The starting design was a helical minibinder of 93 residues, modelled with its third and fourth helices lying against the bacterial toxin YoeB. Every structure and binding outcome described here came from computational prediction, and none was measured.

Target: MKVVFSSHAWEQYTHWTTADPKILKRINRLIKEIQRTPFEGAGKPEPLKENLSGWWSRRITDEHRLVYRVTDGSVEIAQARYHY

Starting design: HLLSEEEKKVLKEILEVVGKINKAKSIKEMFDILIAYVKNPYTPDELIMHGFETILFRVGFAEHVDDEEFDEGVERFAAAMAKHLKEKAKLQQ

Co-folded model of the target and the binder:
């Protein structure tokens, strides 16, 4: 499954290269799992509601979420830092 | 919709890195290719992003992925990217 970062998500992702490589490692494991099983697995995958309907969330840490959408065989990463 | 000369140059470079990564025979080689671009502080962020997305695509389709080799590649990429961002910030000072 193809992975696409938004510009915002890419900035958040590269932030972790300087701030905390262990969090970066966690994010990469979550992305790899999303590619194989988009809606099940690590990080308590949950569908988002209301104005974020159609998007999914996986837990990076207590504070940070990976927000993504699956469309036409692609995973779109919208957020890789903070809570939504 | 016509691209500027600068946009054409960046697109050409993106296609080159994507093509090199797609021909690579190992995860280590894929990261070696991308990191070589990252070491240049003038490499556009869009190029690095597309190169990394190509690695993730290749790894996500692989039937047998060595998790340790991938994790090592990401660690090397992260170290190179941290340096790249630091050098880029100095050039914009």
């Amino acid at each position: 499954m193809k992975v696409v970062f938004s510009s915002h998500a890419w900035e958040q992702y590269t932030h972790w290269t300087t701030a905390d490589p262990k969090i970066l490692k966690r994010i990469n494991r979550l992305i790899k799992e999303i590619q194989r099983t988009p809606f099940e697995g690590a990080g308590k995958p949950e569908p988002l509601k209301e104005n974020l309907s159609g998007w999914w969330s996986r837990r990076i840490t207590d504070e940070h979420r990976l927000v993504y959408r699956v469309t036409d065989g692609s995973v779109e990463i919208a957020q890789a830092r903070y809570h939504y | 919709h016509l691209l500027s000369e600068e946009e054409k140059k960046v697109l050409k470079e993106i296609l080159e890195v994507v093509g090199k990564i797609n021909k690579a025979k190992s995860i280590k080689e894929m990261f070696d290719i991308l990191i070589a671009y990252v070491k240049n502080p003038y490499t556009p962020d869009e190029l690095i992003m597309h190169g990394f997305e190509t690695i993730l695509f290749r790894v996500g389709f692989a039937e047998h992925v060595d998790d340790e080799e991938f994790d090592e590649g990401v660690e090397r990429f992260a170290a190179a990217m941290a340096k790249h961002l630091k050098e880029k910030a100095k050039l914009q000072q």

The binder's third helix covered the target's first strand and the helix beside it. Binder residues Ile48, Met49 and Phe52 gathered around the target's Trp10, and Asp45 hydrogen-bonded to it. Farther along, the binder's Glu53, Leu56 and Phe57 met the target's first five residues. On the fourth helix, Asp67 and Asp71 formed salt bridges with the target's Lys32 and Arg29, while Ala78 and Met81 rested on the target's Thr17.

The first candidate carried M49W, and binding was predicted to weaken. The binder's Met49 had lain against the target's Phe5 and Trp10, whereas tryptophan reached Thr14 and Thr17 instead, and the binder's Phe77 also lost touch with Trp10. The indole was probably too bulky for the space methionine had filled. The starting design was kept.

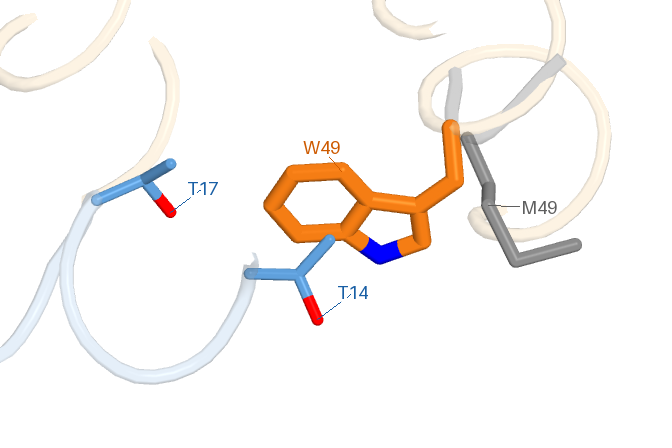
M49W near target Thr14 and Thr17, with the old binder laid onto the new pose, the old side chain in gray, the new one in orange and target residues in blue. Each close-up shows one of several predicted models, with close polar atoms joined by dashes; only those that persist from model to model count as bonds in the text.

F57E was evaluated next, and this candidate was predicted to bind more strongly than the starting design. The binder's Phe57 had touched the target's Met1 and Lys2, and glutamate kept only the Lys2 contact. An acid plausibly suited the neighbourhood of that lysine better than an aromatic ring did, although no salt bridge appeared. The replacement was carried forward.

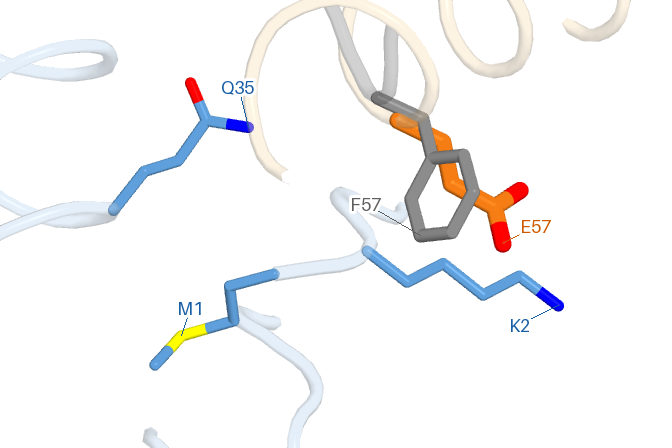
F57E with target Met1, Lys2 and Gln35.

For F61Y, predicted binding was about unchanged from the best design so far. Either ring at binder position 61 leaned on the target's Met1, and the added hydroxyl found no new partner. Phenylalanine stayed.

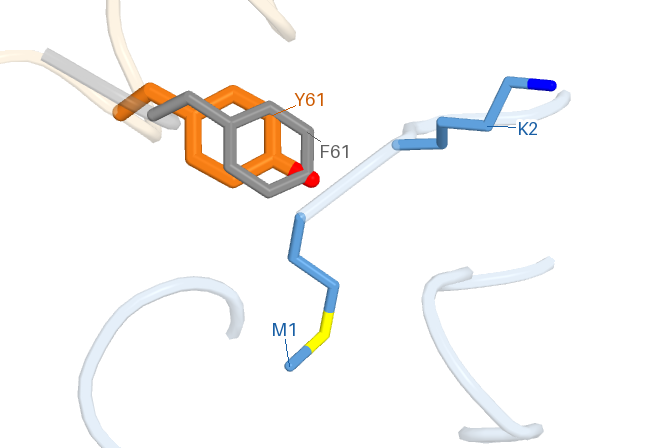
F61Y with target Met1 and Lys2.

When E53K was introduced, the modelled complex was far weaker. The binder's Glu53 had lain along the target's Val4 and Phe5 and hydrogen-bonded to the Phe5 backbone. With lysine, the binder took a different pose, in which residue 53 met the target's Trp10. In this version of the design, the grip on the strand may have helped fix the binder's orientation. The replacement was dropped.

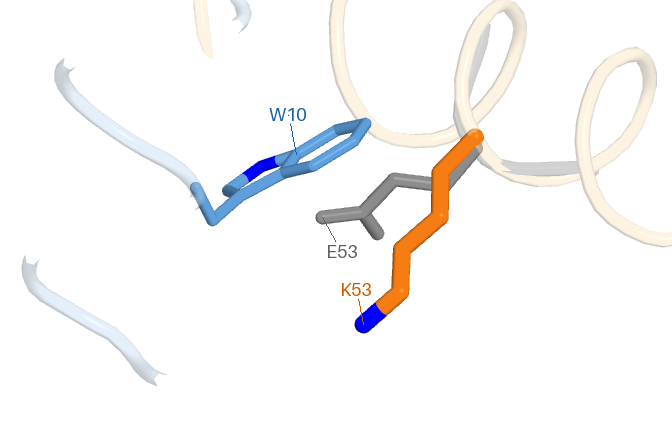
E53K near target Trp10, with the old binder laid onto the new pose.

With L56R in the binder, binding was expected to weaken. Leucine had covered the target's Val3 and Phe5 while its backbone hydrogen-bonded to Gln35. Arginine kept Val3 and bonded to the target's Asn28, but gave up Phe5 and Gln35, and the binder's Val74 lost contact with Asn28. The new polar bond apparently did not repay the loss of a compact hydrophobic fit, and leucine was retained.

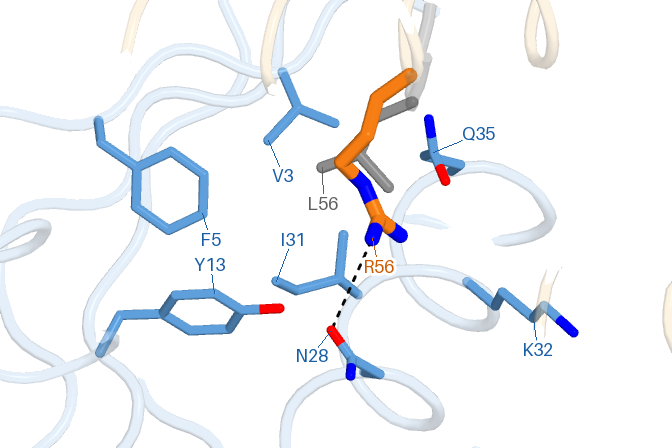
L56R among target residues including Val3, Phe5, Asn28 and Gln35.

On evaluation, the E53F candidate was predicted to bind far more weakly than the best design so far. Phenylalanine had no side-chain group able to replace glutamate's hydrogen bond to the backbone of the target's Phe5. The binder could not be placed reliably, however, so there were no trustworthy new contacts to explain the result. Glu53 remained.

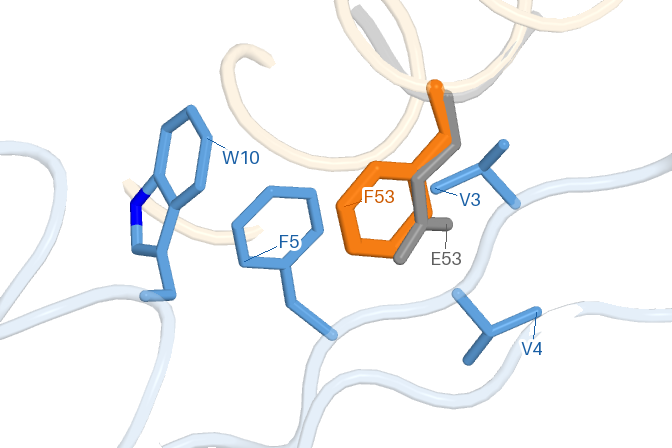
E53F with target Val3, Val4, Phe5 and Trp10.

In the case of M81H, computed binding deteriorated. Histidine kept methionine's contacts with the target's Thr14 and Thr17 and added a hydrogen bond to Thr17, while the binder's Phe52 came away from the target's Phe5. The local contacts did not explain the decline, a reminder that an extra hydrogen bond need not be a net gain. Methionine was kept.

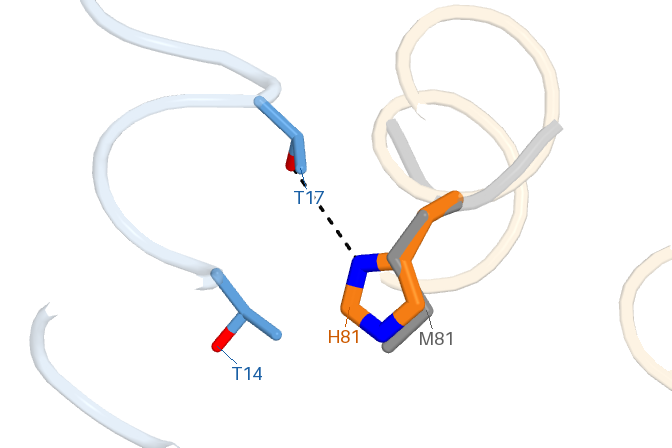
M81H with target Thr14 and Thr17.

When V74T was introduced, the predicted complex was tighter. Threonine sat against the target's Asn28 as valine had, and elsewhere the binder's Val59 and Ala82 picked up the target's Lys32 and Thr17, respectively. Exchanging a methyl for a hydroxyl preserved the branched shape and probably gave the asparagine amide a more compatible neighbour. This candidate, with F57E and V74T, became the best design so far.

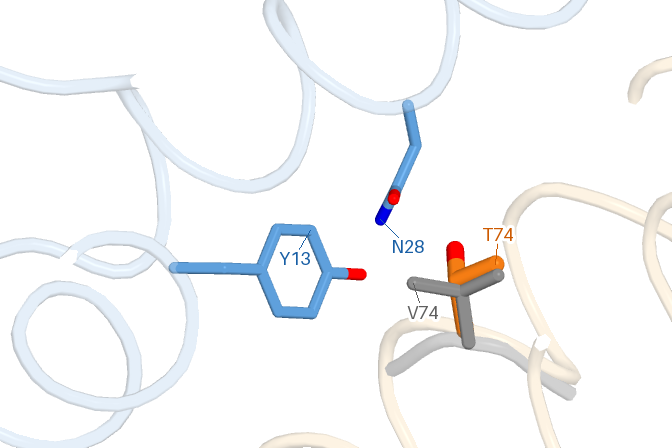
V74T with target Tyr13 and Asn28.

Putting E57K into the binder was predicted to weaken binding. Glutamate had rested against the target's Lys2, but lysine only grazed Met1, Lys2 and Gln35. Contacts shifted elsewhere too, with gains at the target's Arg29, Ile31 and Lys32 and losses at Val4, Phe5 and Trp10. Repulsion between the two lysines was a likely cause, consistent with the earlier benefit of an acid here. Glu57 stayed.

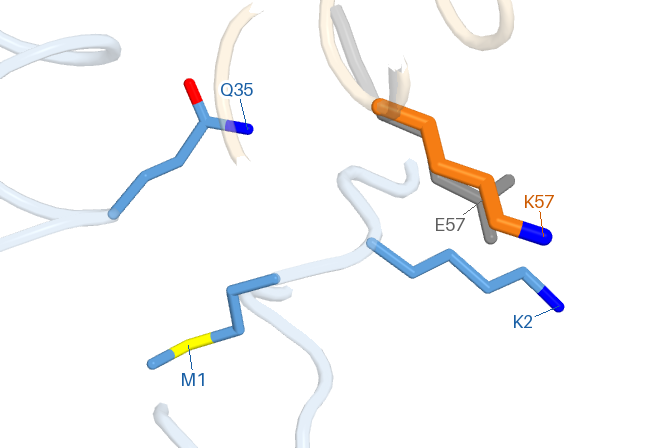
E57K with target Met1, Lys2 and Gln35.

M49K was then evaluated, and its predicted binding was about as strong as that of the best design so far. Lysine preserved methionine's contacts with the target's Phe5 and Trp10 and added a hydrogen bond to the Phe5 backbone. Its long aliphatic stem seemed an adequate stand-in for methionine, but the replacement was not adopted.

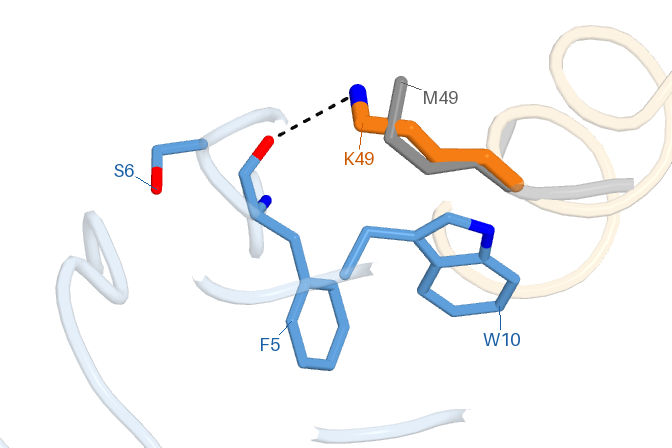
M49K with target Phe5, Ser6 and Trp10.

For M49F, predicted binding deteriorated sharply. The ring still touched the target's Phe5 and Trp10, but the binder's Glu53 lost its packing against Val4 and Phe5, and its Phe77 left Trp10. New contacts from the binder's Thr74 to the target's Leu24 and Asn28 did not compensate. Taken with tryptophan and lysine, this suggested that position 49 needed a slender, flexible chain, and that a rigid ring disturbed its neighbours. Methionine was retained.

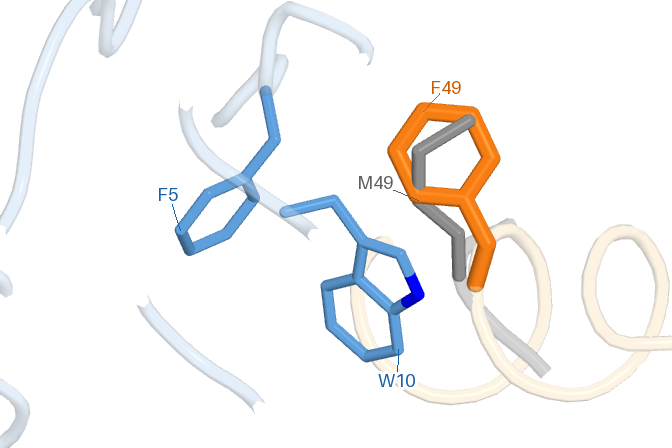
M49F with target Phe5 and Trp10.

When F52M was introduced, the modelled complex was far tighter. Methionine kept the target's Trp10 and Tyr13 but released Phe5. The binder's Leu56 gained the target's Asn28 and Ile31, and its Glu57 gained Met1, although binder residues Phe61, Thr74 and Phe77 each lost a contact. A more pliable side chain may have let the third helix settle better against the target. F52M joined F57E and V74T in the best design so far.

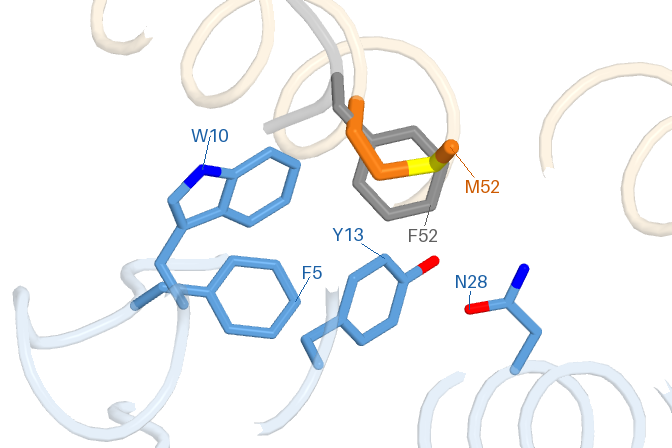
F52M with target Phe5, Trp10, Tyr13 and Asn28.

With E63Q in the binder, binding was expected to stay about the same. This loop residue only brushed the target's Arg36, whether as acid or amide, so its charge seemed to matter little. Glutamate was left in place.

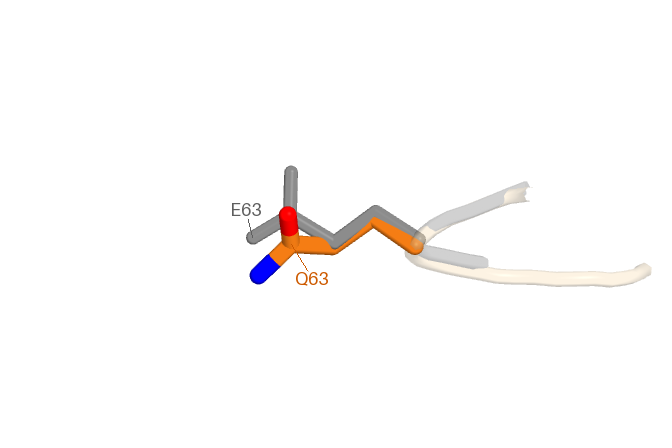
E63Q, with no target residue near enough to be drawn.

Evaluation of F77M gave a candidate predicted to bind about as strongly as the best design so far. The binder's Phe77 by then lay against the target's Thr17 and Leu24, while methionine made no consistent contact with the target. The ring's contacts therefore appeared to contribute little. The replacement was not carried forward.

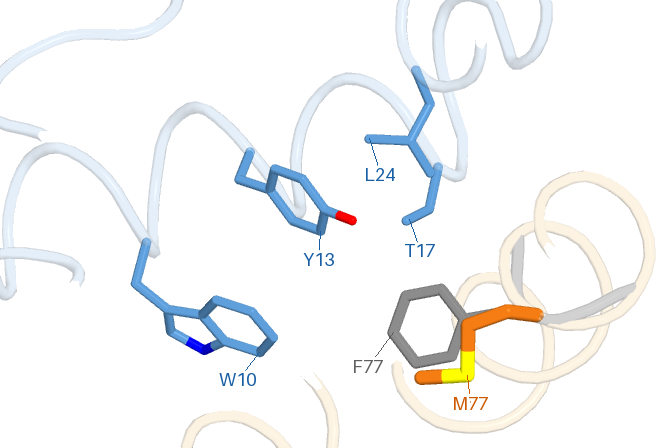
F77M with target Trp10, Tyr13, Thr17 and Leu24.

E53K was tried again, and this time predicted binding was essentially unchanged. Glutamate had spanned the target's Val3, Val4 and Phe5 and bonded to the Phe5 backbone. Lysine stayed on that strand, touching Val3 and bonding to its backbone, as the binder's Glu57 now did too. V74T and F52M had both arrived since the earlier attempt and may together have steadied the pose, so the cost of a replacement depended on its background. Glu53 was kept.

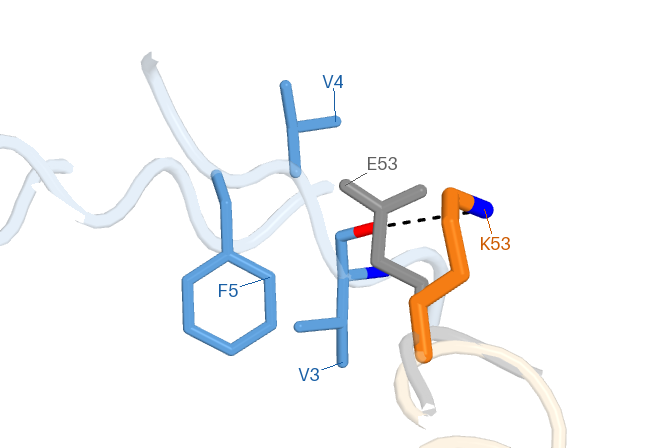
E53K with target Val3, Val4 and Phe5.

When E75Q was introduced, the complex was predicted to be about as tight as before. The binder's Glu75 had formed a salt bridge with the target's Lys25, whereas glutamine scarcely reached Pro21 and Lys25. Surface salt bridges compete with water, which may be why this one was dispensable. The design stayed as it was.

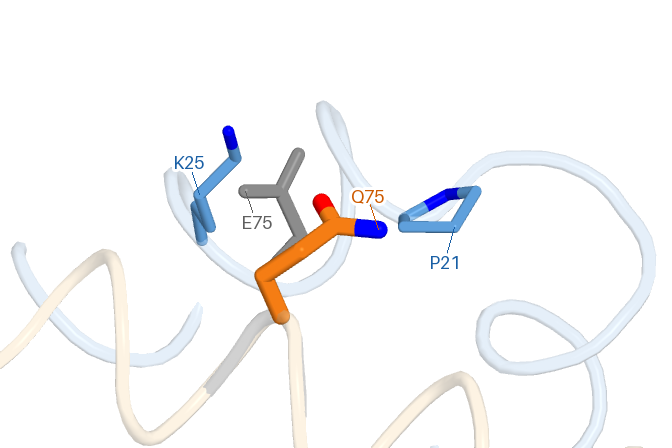
E75Q with target Pro21 and Lys25.

Placing E53M in the binder was predicted to leave binding about the same. Methionine lost the hydrogen bond to the target's backbone but still covered Val3, Val4 and Phe5. In this background, a long side chain lying along the strand seemed sufficient. The replacement was not adopted.

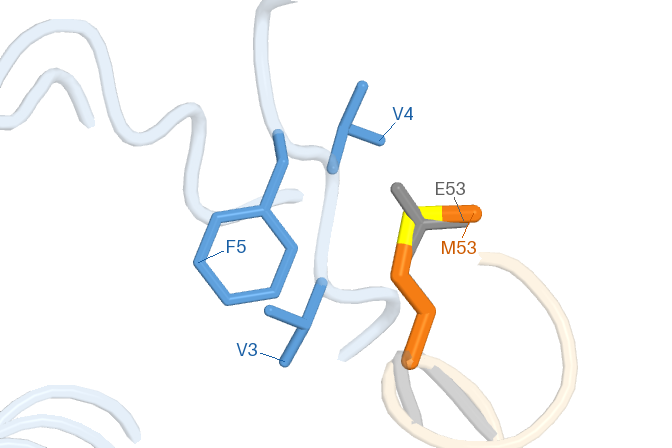
E53M with target Val3, Val4 and Phe5.

A62N was evaluated, and its computed binding roughly matched the best design so far. This binder loop residue hydrogen-bonded to the target's Arg36 through its backbone, which either amino acid could supply. Nearby, the binder's Gly60 took over Val59's backbone bond to Arg36, and its Glu63 came into contact with that arginine. Alanine was retained.

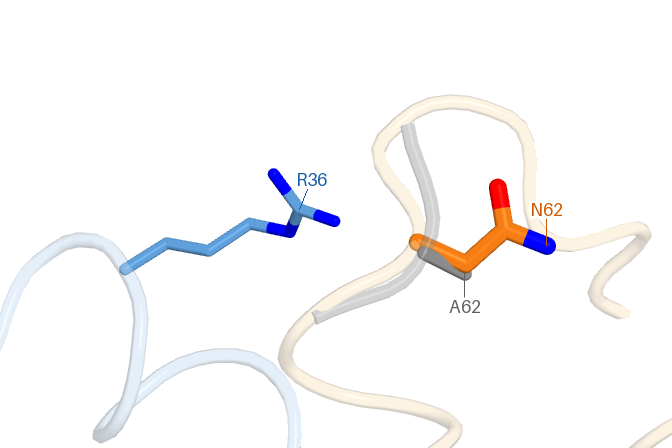
A62N with target Arg36.

The best design overall combined F52M, F57E and V74T. It was predicted to bind far better than the starting design, and its interface was modelled with confidence.

Final design: HLLSEEEKKVLKEILEVVGKINKAKSIKEMFDILIAYVKNPYTPDELIMHGMETILERVGFAEHVDDEEFDEGTERFAAAMAKHLKEKAKLQQ

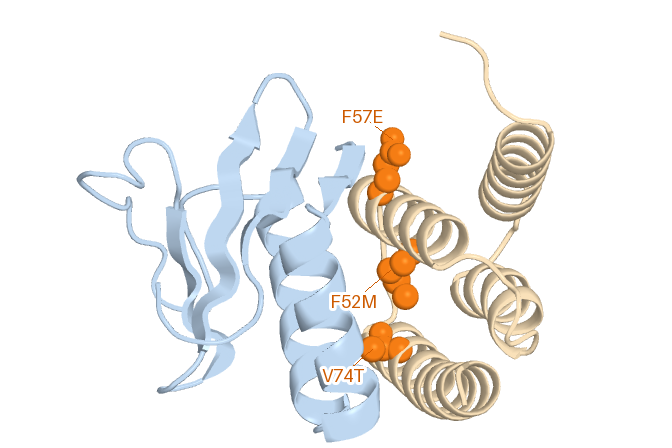
The whole final complex, with the target in pale blue, the binder in pale orange and the side chains that differ from the start as orange spheres.

The predictions favoured a binder whose third helix met the target's Phe5, Trp10 and Tyr13 with flexible, largely aliphatic side chains. Methionine was much preferred to phenylalanine at binder position 52, and position 49 accepted methionine or lysine. Leucine suited position 56, between the target's strand and its Asn28 and Ile31, and glutamate suited position 57, beside the target's Lys2. Glutamate was the safest choice at binder position 53, although lysine and methionine were tolerated in the final background, where they stayed on the strand.

On the fourth helix, the predictions favoured methionine over histidine at position 81 and a small polar threonine at position 74, which in the final model hydrogen-bonded to the target's Asn28. The binder's Asp67 and Asp71 paired with the target's Arg29 and Lys32, and its Asp45 and Ile48 engaged Trp10, but none of these was varied. The single replacements tried at binder positions 61, 62, 63, 75 and 77 made little predicted difference. The choices to avoid, according to the predictions, were aromatic rings at binder positions 49, 52 and probably 53, arginine at 56, and lysine at 57.